Mutating a minibinder against a HicB-like antitoxin

The target was a protein containing a HicB-like antitoxin domain, a family known from bacterial toxin-antitoxin systems. Its binding site comprised a strand edge, a neighbouring helix and nearby loops. None of these binders was made or tested, and all structures and binding effects are computed predictions.

Target sequence: MRYVYPCNIEGNETDGDGFTAIFPDVNGAITGGFTFKEALINAEDCLVVALSACVDCYEELPTPSPYQKGQELLTVQPVIAAQLDLYTAMREQNIGLPQLAQRLGISEDAAAPLLSLDYRTPIGQVIEAMYAVGCAPAVTEQVA

Starting 64-residue binder: SLDVMALIAELKKLDAEEPVEIEFGDYIVKVRPRRNSRGDVVYKAYVFEKGSDAPPVAYIGVRR

Predicted structure:
């Protein structure tokens, strides 16, 4: 799957308490909103922040649990999914940023944005890095 | 304990274009403004307990 995680969005629609969004599979991933829609929008961004923390620590990405009735299913934008595919391939090969930079013929400073789940990273550069580690990009990653 | 909705309200008041650090009760919140691929402004917030070297206790995203 393309990084799809169940999210619990709970609250009531009365009296300004709003909604809390929590990812049961993603430690520390919590946000909310004053409406259900706002909580859902913020949850999309929250997922990226929490997964970024896993990447920063070179940790295995959390495994999504099976859907349960009442949960929302949330995913990441295509450029982020491509970056997570790249990261996963790097972990499988036990290579870090220095080895990636070497394969690309660039400095580590130039390679670092490839692993920053930063919405400003050009997807074309992520795709090039994926080929360098033998990881073929999915069609949806090319549409961003 | 962390009052997530109160923090979200504080974050929505920010008009930041560069990283900023704010105090929120017993927490320090490091905020990184970013634009997603659609151009929306997103605050990536990392919540730390004051005086601790521990990893963040919460990772919060807030779309402005």
């Amino acid at each position: 799957m393309r990084y799809v995680y169940p999210c619990n969005i709970e609250g009531n629609e009365t009296d300004g308490d709003g909604f809390t969004a929590i990812f049961p599979d993603v430690n520390g991933a919590i946000t909310g909103g004053f409406t259900f829609k706002e909580a859902l929008i913020n949850a999309e961004d929250c997922l990226v922040v929490a997964l970024s923390a896993c990447v920063d620590c070179y940790e295995e990405l959390p495994t999504p649990s099976p859907y349960q009735k009442g949960q929302e299913l949330l995913t990441v934008q295509p450029v982020i999914a491509a970056q997570l595919d790249l990261y996963t391939a790097m972990r499988e090969q036990n290579i870090g940023l220095p080895q990636l930079a070497q394969r690309l013929g660039i400095s580590e400073d130039a390679a670092a944005p490839l692993l920053s789940l930063d919405y400003r990273t050009p997807i074309g550069q992520v795709i090039e890095a994926m080929y360098a580690v033998g990881c073929a990009p999915a069609v949806t990653e090319q549409v961003a | 304990s962390l009052d997530v909705m109160a923090l979200i309200a504080e974050l929505k008041k920010l008009d930041a274009e560069e990283p900023v650090e704010i105090e929120f009760g017993d927490y320090i919140v490091k905020v990184r403004p970013r634009r997603n691929s659609r151009g929306d402004v997103v605050y990536k917030a990392y919540v730390f307990e004051k005086g601790s070297d521990a990893p963040p206790v919460a990772y919060i995203g807030v779309r402005r």

In the starting model, the binder's fourth strand ran along target Gly28 to Thr31, and its first helix covered target Ile30 to Phe34. Its sheet also faced the target helix spanning Glu38 to Ala53, which is acidic around Glu44 and Asp45 and nonpolar farther along. Each design was built on, and compared with, the best so far, called the template. All mutations were in the binder.

1. R32S with R63Y was predicted to be deleterious. Binder position 32 had no stable target contact either way. On the fourth strand, Tyr63 kept the arginine's packing on target Ile41 and backbone hydrogen bond to Asn42, but lost the salt bridges to Glu44 and Asp45. That may have cost something, although other contacts also shifted and neither mutation was isolated.

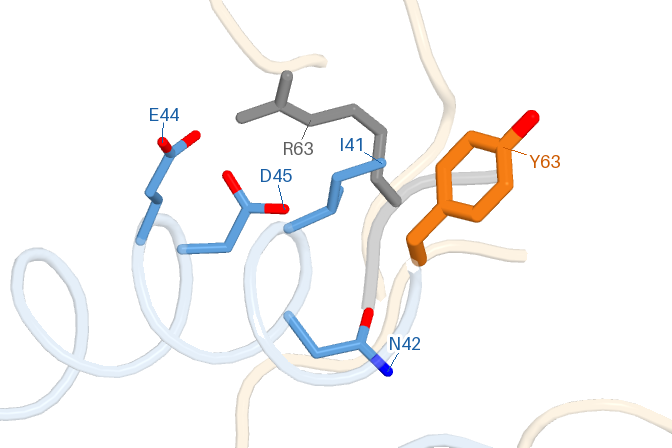
R63Y beside target Ile41, Asn42, Glu44 and Asp45, with the old side chain gray, the new one orange and target residues blue. Here and below, any dashes link polar atoms that lie close in one sampled model; the text counts only contacts that most of the models share.

2. Combining R35Q and G61N was predicted to be strongly deleterious. Binder Arg35, on the second strand, had only grazed the target, while the backbone of Gly61 had hydrogen-bonded to target Thr31. The design could not be placed with confidence. Asparagine may have been too large or polar at 61, but R35Q could also have been responsible.

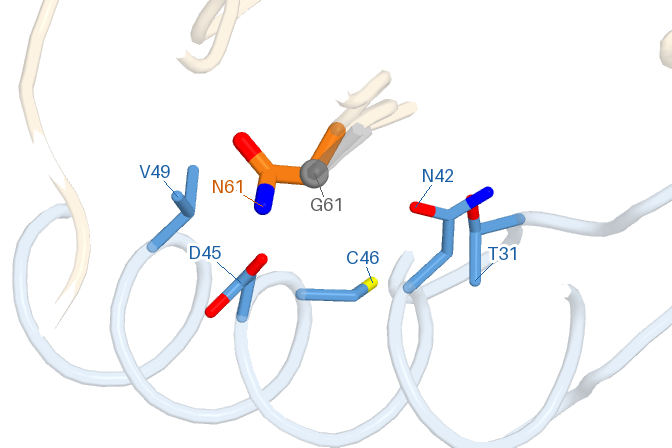
G61N near target Thr31, Asn42, Asp45, Cys46 and Val49.

3. The fourth-strand pair I60T and V62R was predicted to be deleterious. Binder Thr60 traded packing on target Thr31 for hydrogen bonds to that residue and the Ile30 backbone, while position 62 stayed peripheral. The backbone bonds from binder Gly61 and Arg63 disappeared, suggesting that the strand sat less well despite its new polar contacts.

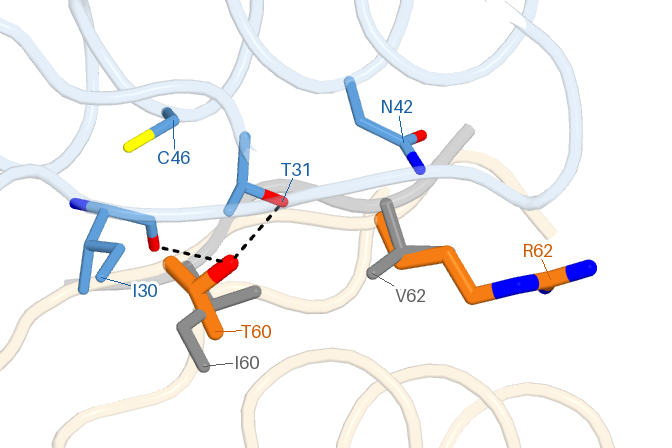
I60T and V62R with target Ile30, Thr31, Asn42 and Cys46.

4. A45R, on the third strand, was predicted to be deleterious. Binder Ala45 had scarcely reached target Val49, and with arginine the binding mode became uncertain. Contacts did not explain the result, though a long charged side chain might have disturbed the binder's own fold.

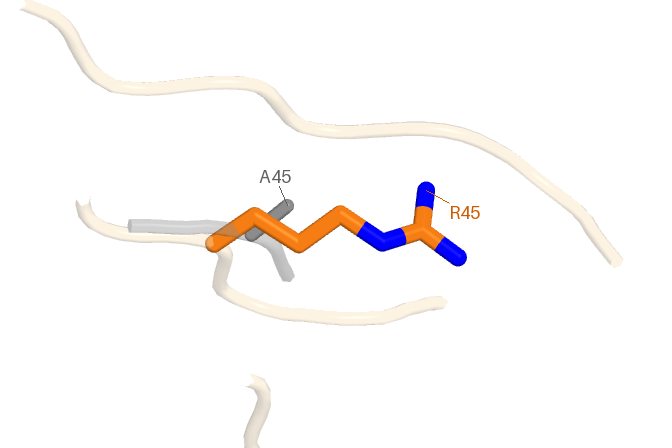
A45R, with no target residue close enough to be drawn.

5. A strongly deleterious effect was predicted for I8H with R35W. Binder Ile8, in the first helix, had rested on target Thr31 and Gly32, and no reliable complex emerged for this design. Polar histidine may have suited that flat surface poorly, but position 35 had changed too, as in design 2.

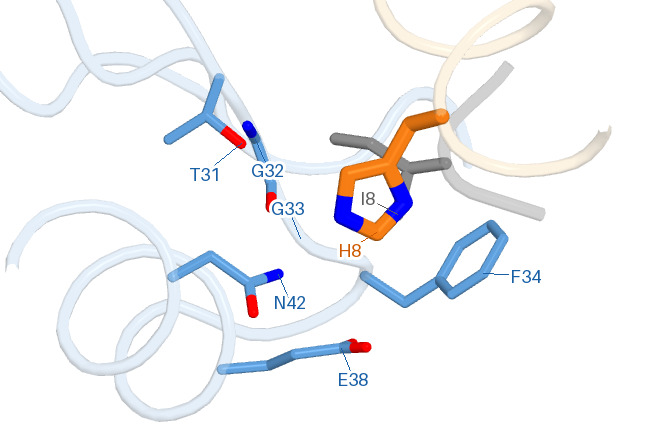
I8H near target Thr31, Gly32, Gly33 and Phe34.

6. G61A was predicted to be strongly beneficial and became the template. Binder Ala61 retained the backbone bond to target Thr31 and added packing on Asp45 and Cys46. Its methyl group probably filled a small gap against the target helix, and alanine is also less flexible than glycine. The gain came despite losing binder Lys44's bond to target Leu117 and binder Arg63's salt bridge to target Glu44.

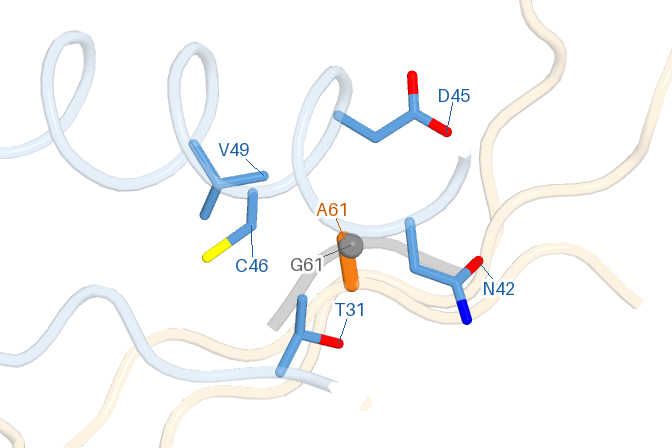
G61A with target Thr31, Asn42, Asp45, Cys46 and Val49.

7. Y59R, on the fourth strand, was predicted to be strongly deleterious. Binder Tyr59 had covered target Gly28, Val49, Ala50 and Ala53. Arginine kept the backbone pairing with target Gly28 and added a bond to the Asn27 backbone, but packed only on Ala53. A flexible, charged chain was apparently a poor cover for this nonpolar patch.

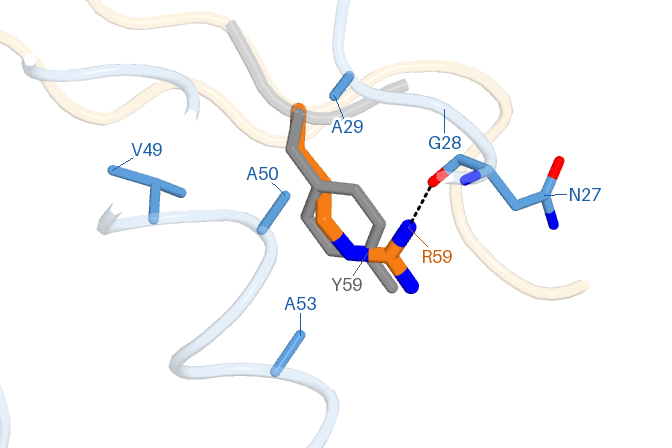
Y59R with target Asn27, Gly28, Val49, Ala50 and Ala53.

8. Together, the helix mutations M5I and I8M were predicted to be strongly deleterious. Binder Met5 had lain across target Gly32, Gly33 and Phe34, which isoleucine only brushed. Binder Met8 kept target Gly32 but lost Thr31. Since the swap preserved hydrophobicity, side-chain shape probably mattered, though the individual effects were not separated.

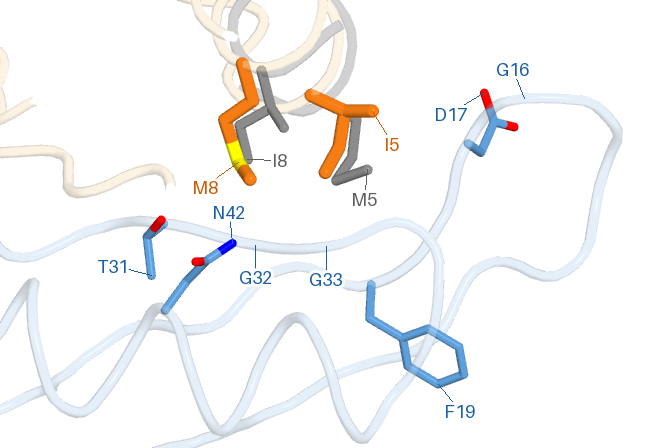
M5I and I8M near target Phe19, Thr31, Gly32 and Gly33.

9. V4F with V62I was also predicted to be strongly deleterious. Binder Val4 had packed on target Ile30 and Thr31, whereas phenylalanine kept only Ile30, and binder Met5 lost target Gly32. Position 62 remained marginal. The ring may have displaced the binder helix, although V62I could have contributed.

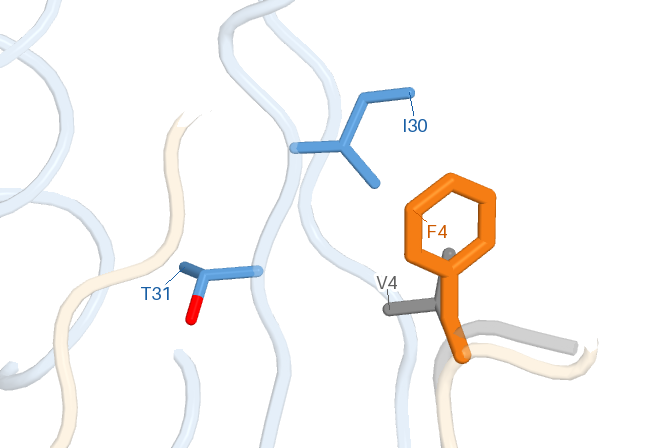
V4F beside target Ile30 and Thr31.

10. For M5R, the predicted effect was deleterious. Binder Arg5 left the target's Gly32 to Phe34 stretch, packing instead on Asp17 and hydrogen-bonding to Thr20. Binder Val4 also lost target Thr31. The polar contact seemed insufficient to replace methionine lying along the glycines, whose lack of side chains allows close packing.

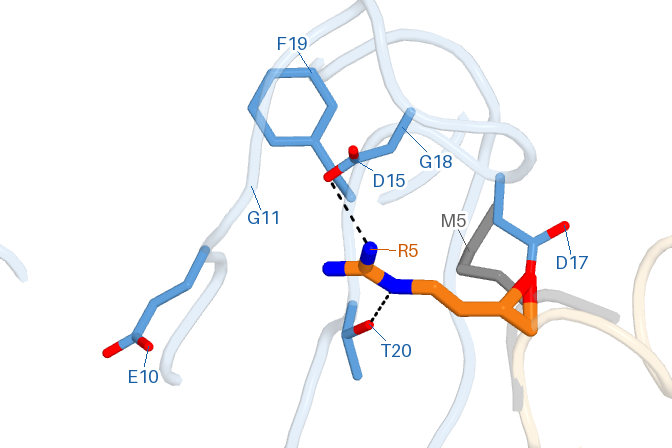
M5R with target Asp17, Gly18, Phe19 and Thr20.

11. S37A with I60M was predicted to be beneficial, and both were carried into the template. In a binder loop, Ala37 packed on target Gln77 and Tyr119, where serine had by now made only slight contact. Binder position 60 moved its packing from target Thr31 to Ile30, and binder Val4 gained target Thr20. Better nonpolar fit at either position could account for the gain.

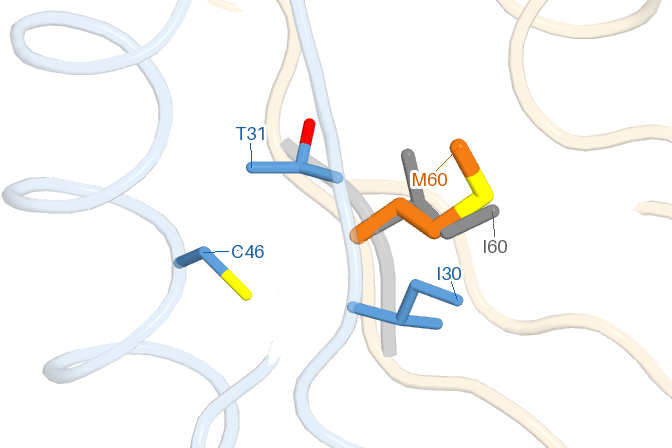
I60M with target Ile30, Thr31 and Cys46.

12. The helix mutation K12L was predicted to be neutral, leaving the template unchanged. Binder Leu12 kept lysine's packing on target Phe34 but gave up the salt bridge to Glu38. That bridge appeared dispensable, perhaps because water competes effectively for charged groups at an interface rim.

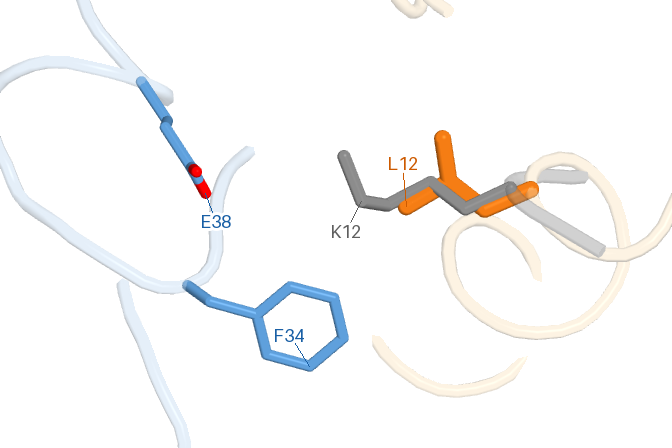
K12L beside target Phe34 and Glu38.

13. V4L with A58D was predicted to be neutral and was not kept. Binder Leu4 matched valine's contacts with target Thr20, Ile30 and Thr31. On the fourth strand, Asp58 packed on target Ile30, which alanine had hardly reached. Position 4 thus seemed to accept a slightly larger aliphatic residue, unless the two effects cancelled.

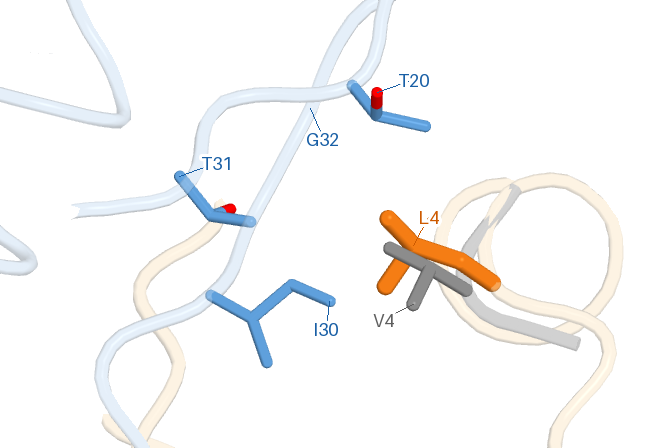
V4L with target Thr20, Ile30, Thr31 and Gly32.

14. A neutral effect was predicted for R63H, so arginine stayed. Binder His63 preserved the packing on target Ile41 and the backbone bond to Asn42, while adding packing on Asn42 and Asp45 and a hydrogen bond to Asp45. Arg63 formed no salt bridge in this template, which may explain why it was replaceable, but the extra contacts brought no clear advantage.

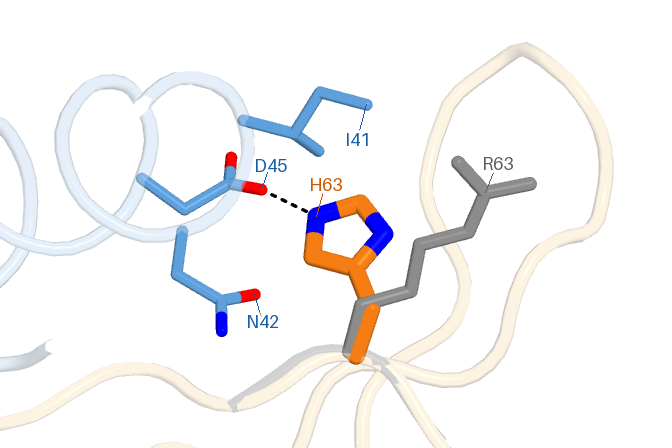
R63H with target Ile41, Asn42 and Asp45.

15. Y59G was predicted to be strongly deleterious. Binder Gly59 still paired with the backbone of target Gly28 and Ile30, but the ring's packing on Gly28, Ala50 and Ala53 vanished. Alongside Y59R, this suggested that strand pairing was insufficient without a side chain covering the patch.

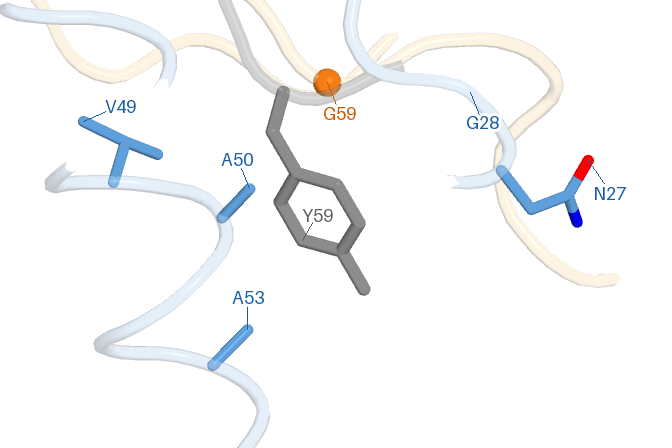
Y59G near target Gly28, Val49, Ala50 and Ala53.

16. The pair K44R and Y59F was predicted to be beneficial and became the template. On the third strand, binder Arg44 kept lysine's contact with target Val49, added packing on Asp118 and restored a hydrogen bond to the Leu117 backbone. Binder Phe59 reproduced tyrosine's contacts, so the hydroxyl appeared unnecessary. Arginine's longer reach may have helped, but the credit could not be divided.

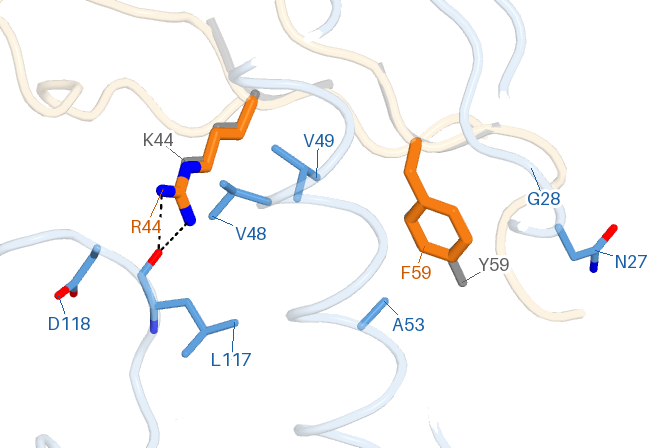
Y59F and K44R with target Gly28, Val49, Ala53, Leu117 and Asp118.

17. Y46V with M60N was predicted to be strongly deleterious. On the third strand, binder Val46 lost tyrosine's contact with target Val49. Binder Asn60 left target Ile30, bonding to Thr31 and Asn42 and packing on Asp45 and Cys46, while binder Phe59 lost target Ala50 and Ala53. Because Asn60 took up contacts typical of Ala61, the strand may have slipped out of register. Either mutation could have caused this.

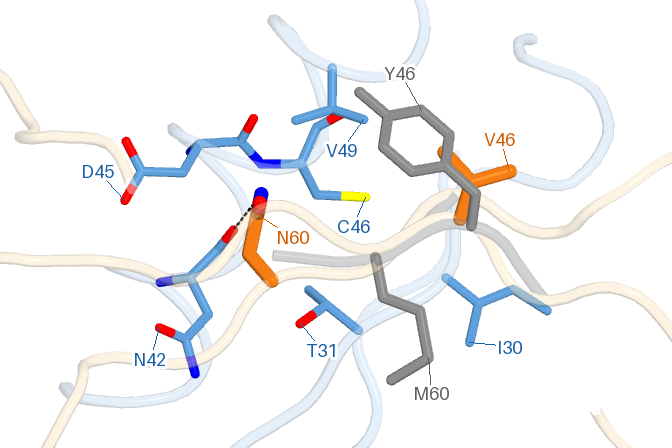
M60N and Y46V with target Ile30, Thr31, Asp45, Cys46 and Val49.

18. M60K was predicted to be strongly deleterious. Binder Lys60 kept methionine's packing on target Ile30 and added packing on Thr31 and a bond to the Ile30 backbone. The added contacts did not account for the outcome. Partly burying a charge was a plausible cost, consistent with the polar substitutions in designs 3 and 17.

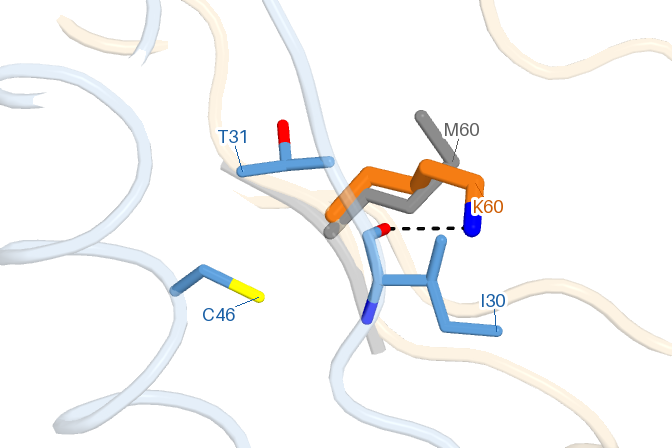
M60K with target Ile30, Thr31 and Cys46.

The best design overall was design 16, carrying S37A, K44R, Y59F, I60M and G61A. It was predicted to bind much better than the starting binder, with a confidently modelled interface.

Its sequence: SLDVMALIAELKKLDAEEPVEIEFGDYIVKVRPRRNARGDVVYRAYVFEKGSDAPPVAFMAVRR

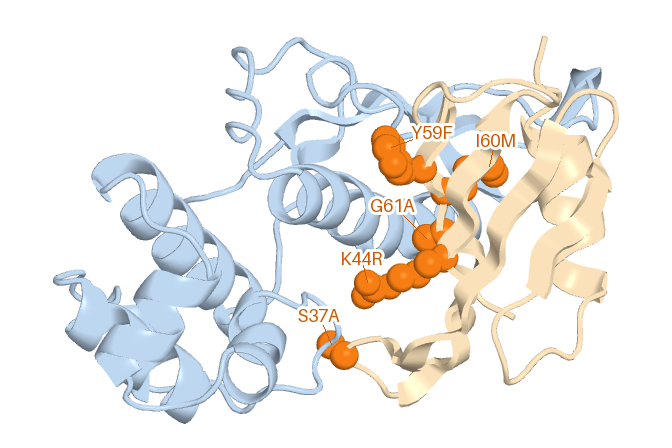
The final complex, with the target pale blue, the binder pale orange and side chains that differ from the start as orange spheres.

The predictions favored a binder strand paired with target Gly28 to Thr31 and carrying three well-fitted side chains. Binder position 59 needed an aromatic ring over target Ala50 and Ala53, position 60 a nonpolar residue such as methionine or isoleucine, and position 61 an alanine against target Asp45 and Cys46, the clearest single gain. On the binder helix, they favored valine or leucine at 4, methionine at 5 and isoleucine at 8, covering target Ile30 to Phe34. Binder Ala37, Arg44 and Tyr46 supplied further contacts, though none was assessed alone, while position 12 tolerated leucine and position 63 histidine.

The predictions disfavored losing the ring at 59, polar or charged residues at 60, and arginine at 5 or 45. Designs with phenylalanine at 4, asparagine at 61 or a replacement for Arg35 also fared poorly, but always alongside another mutation. Across the site, close nonpolar packing was favored over additional hydrogen bonds.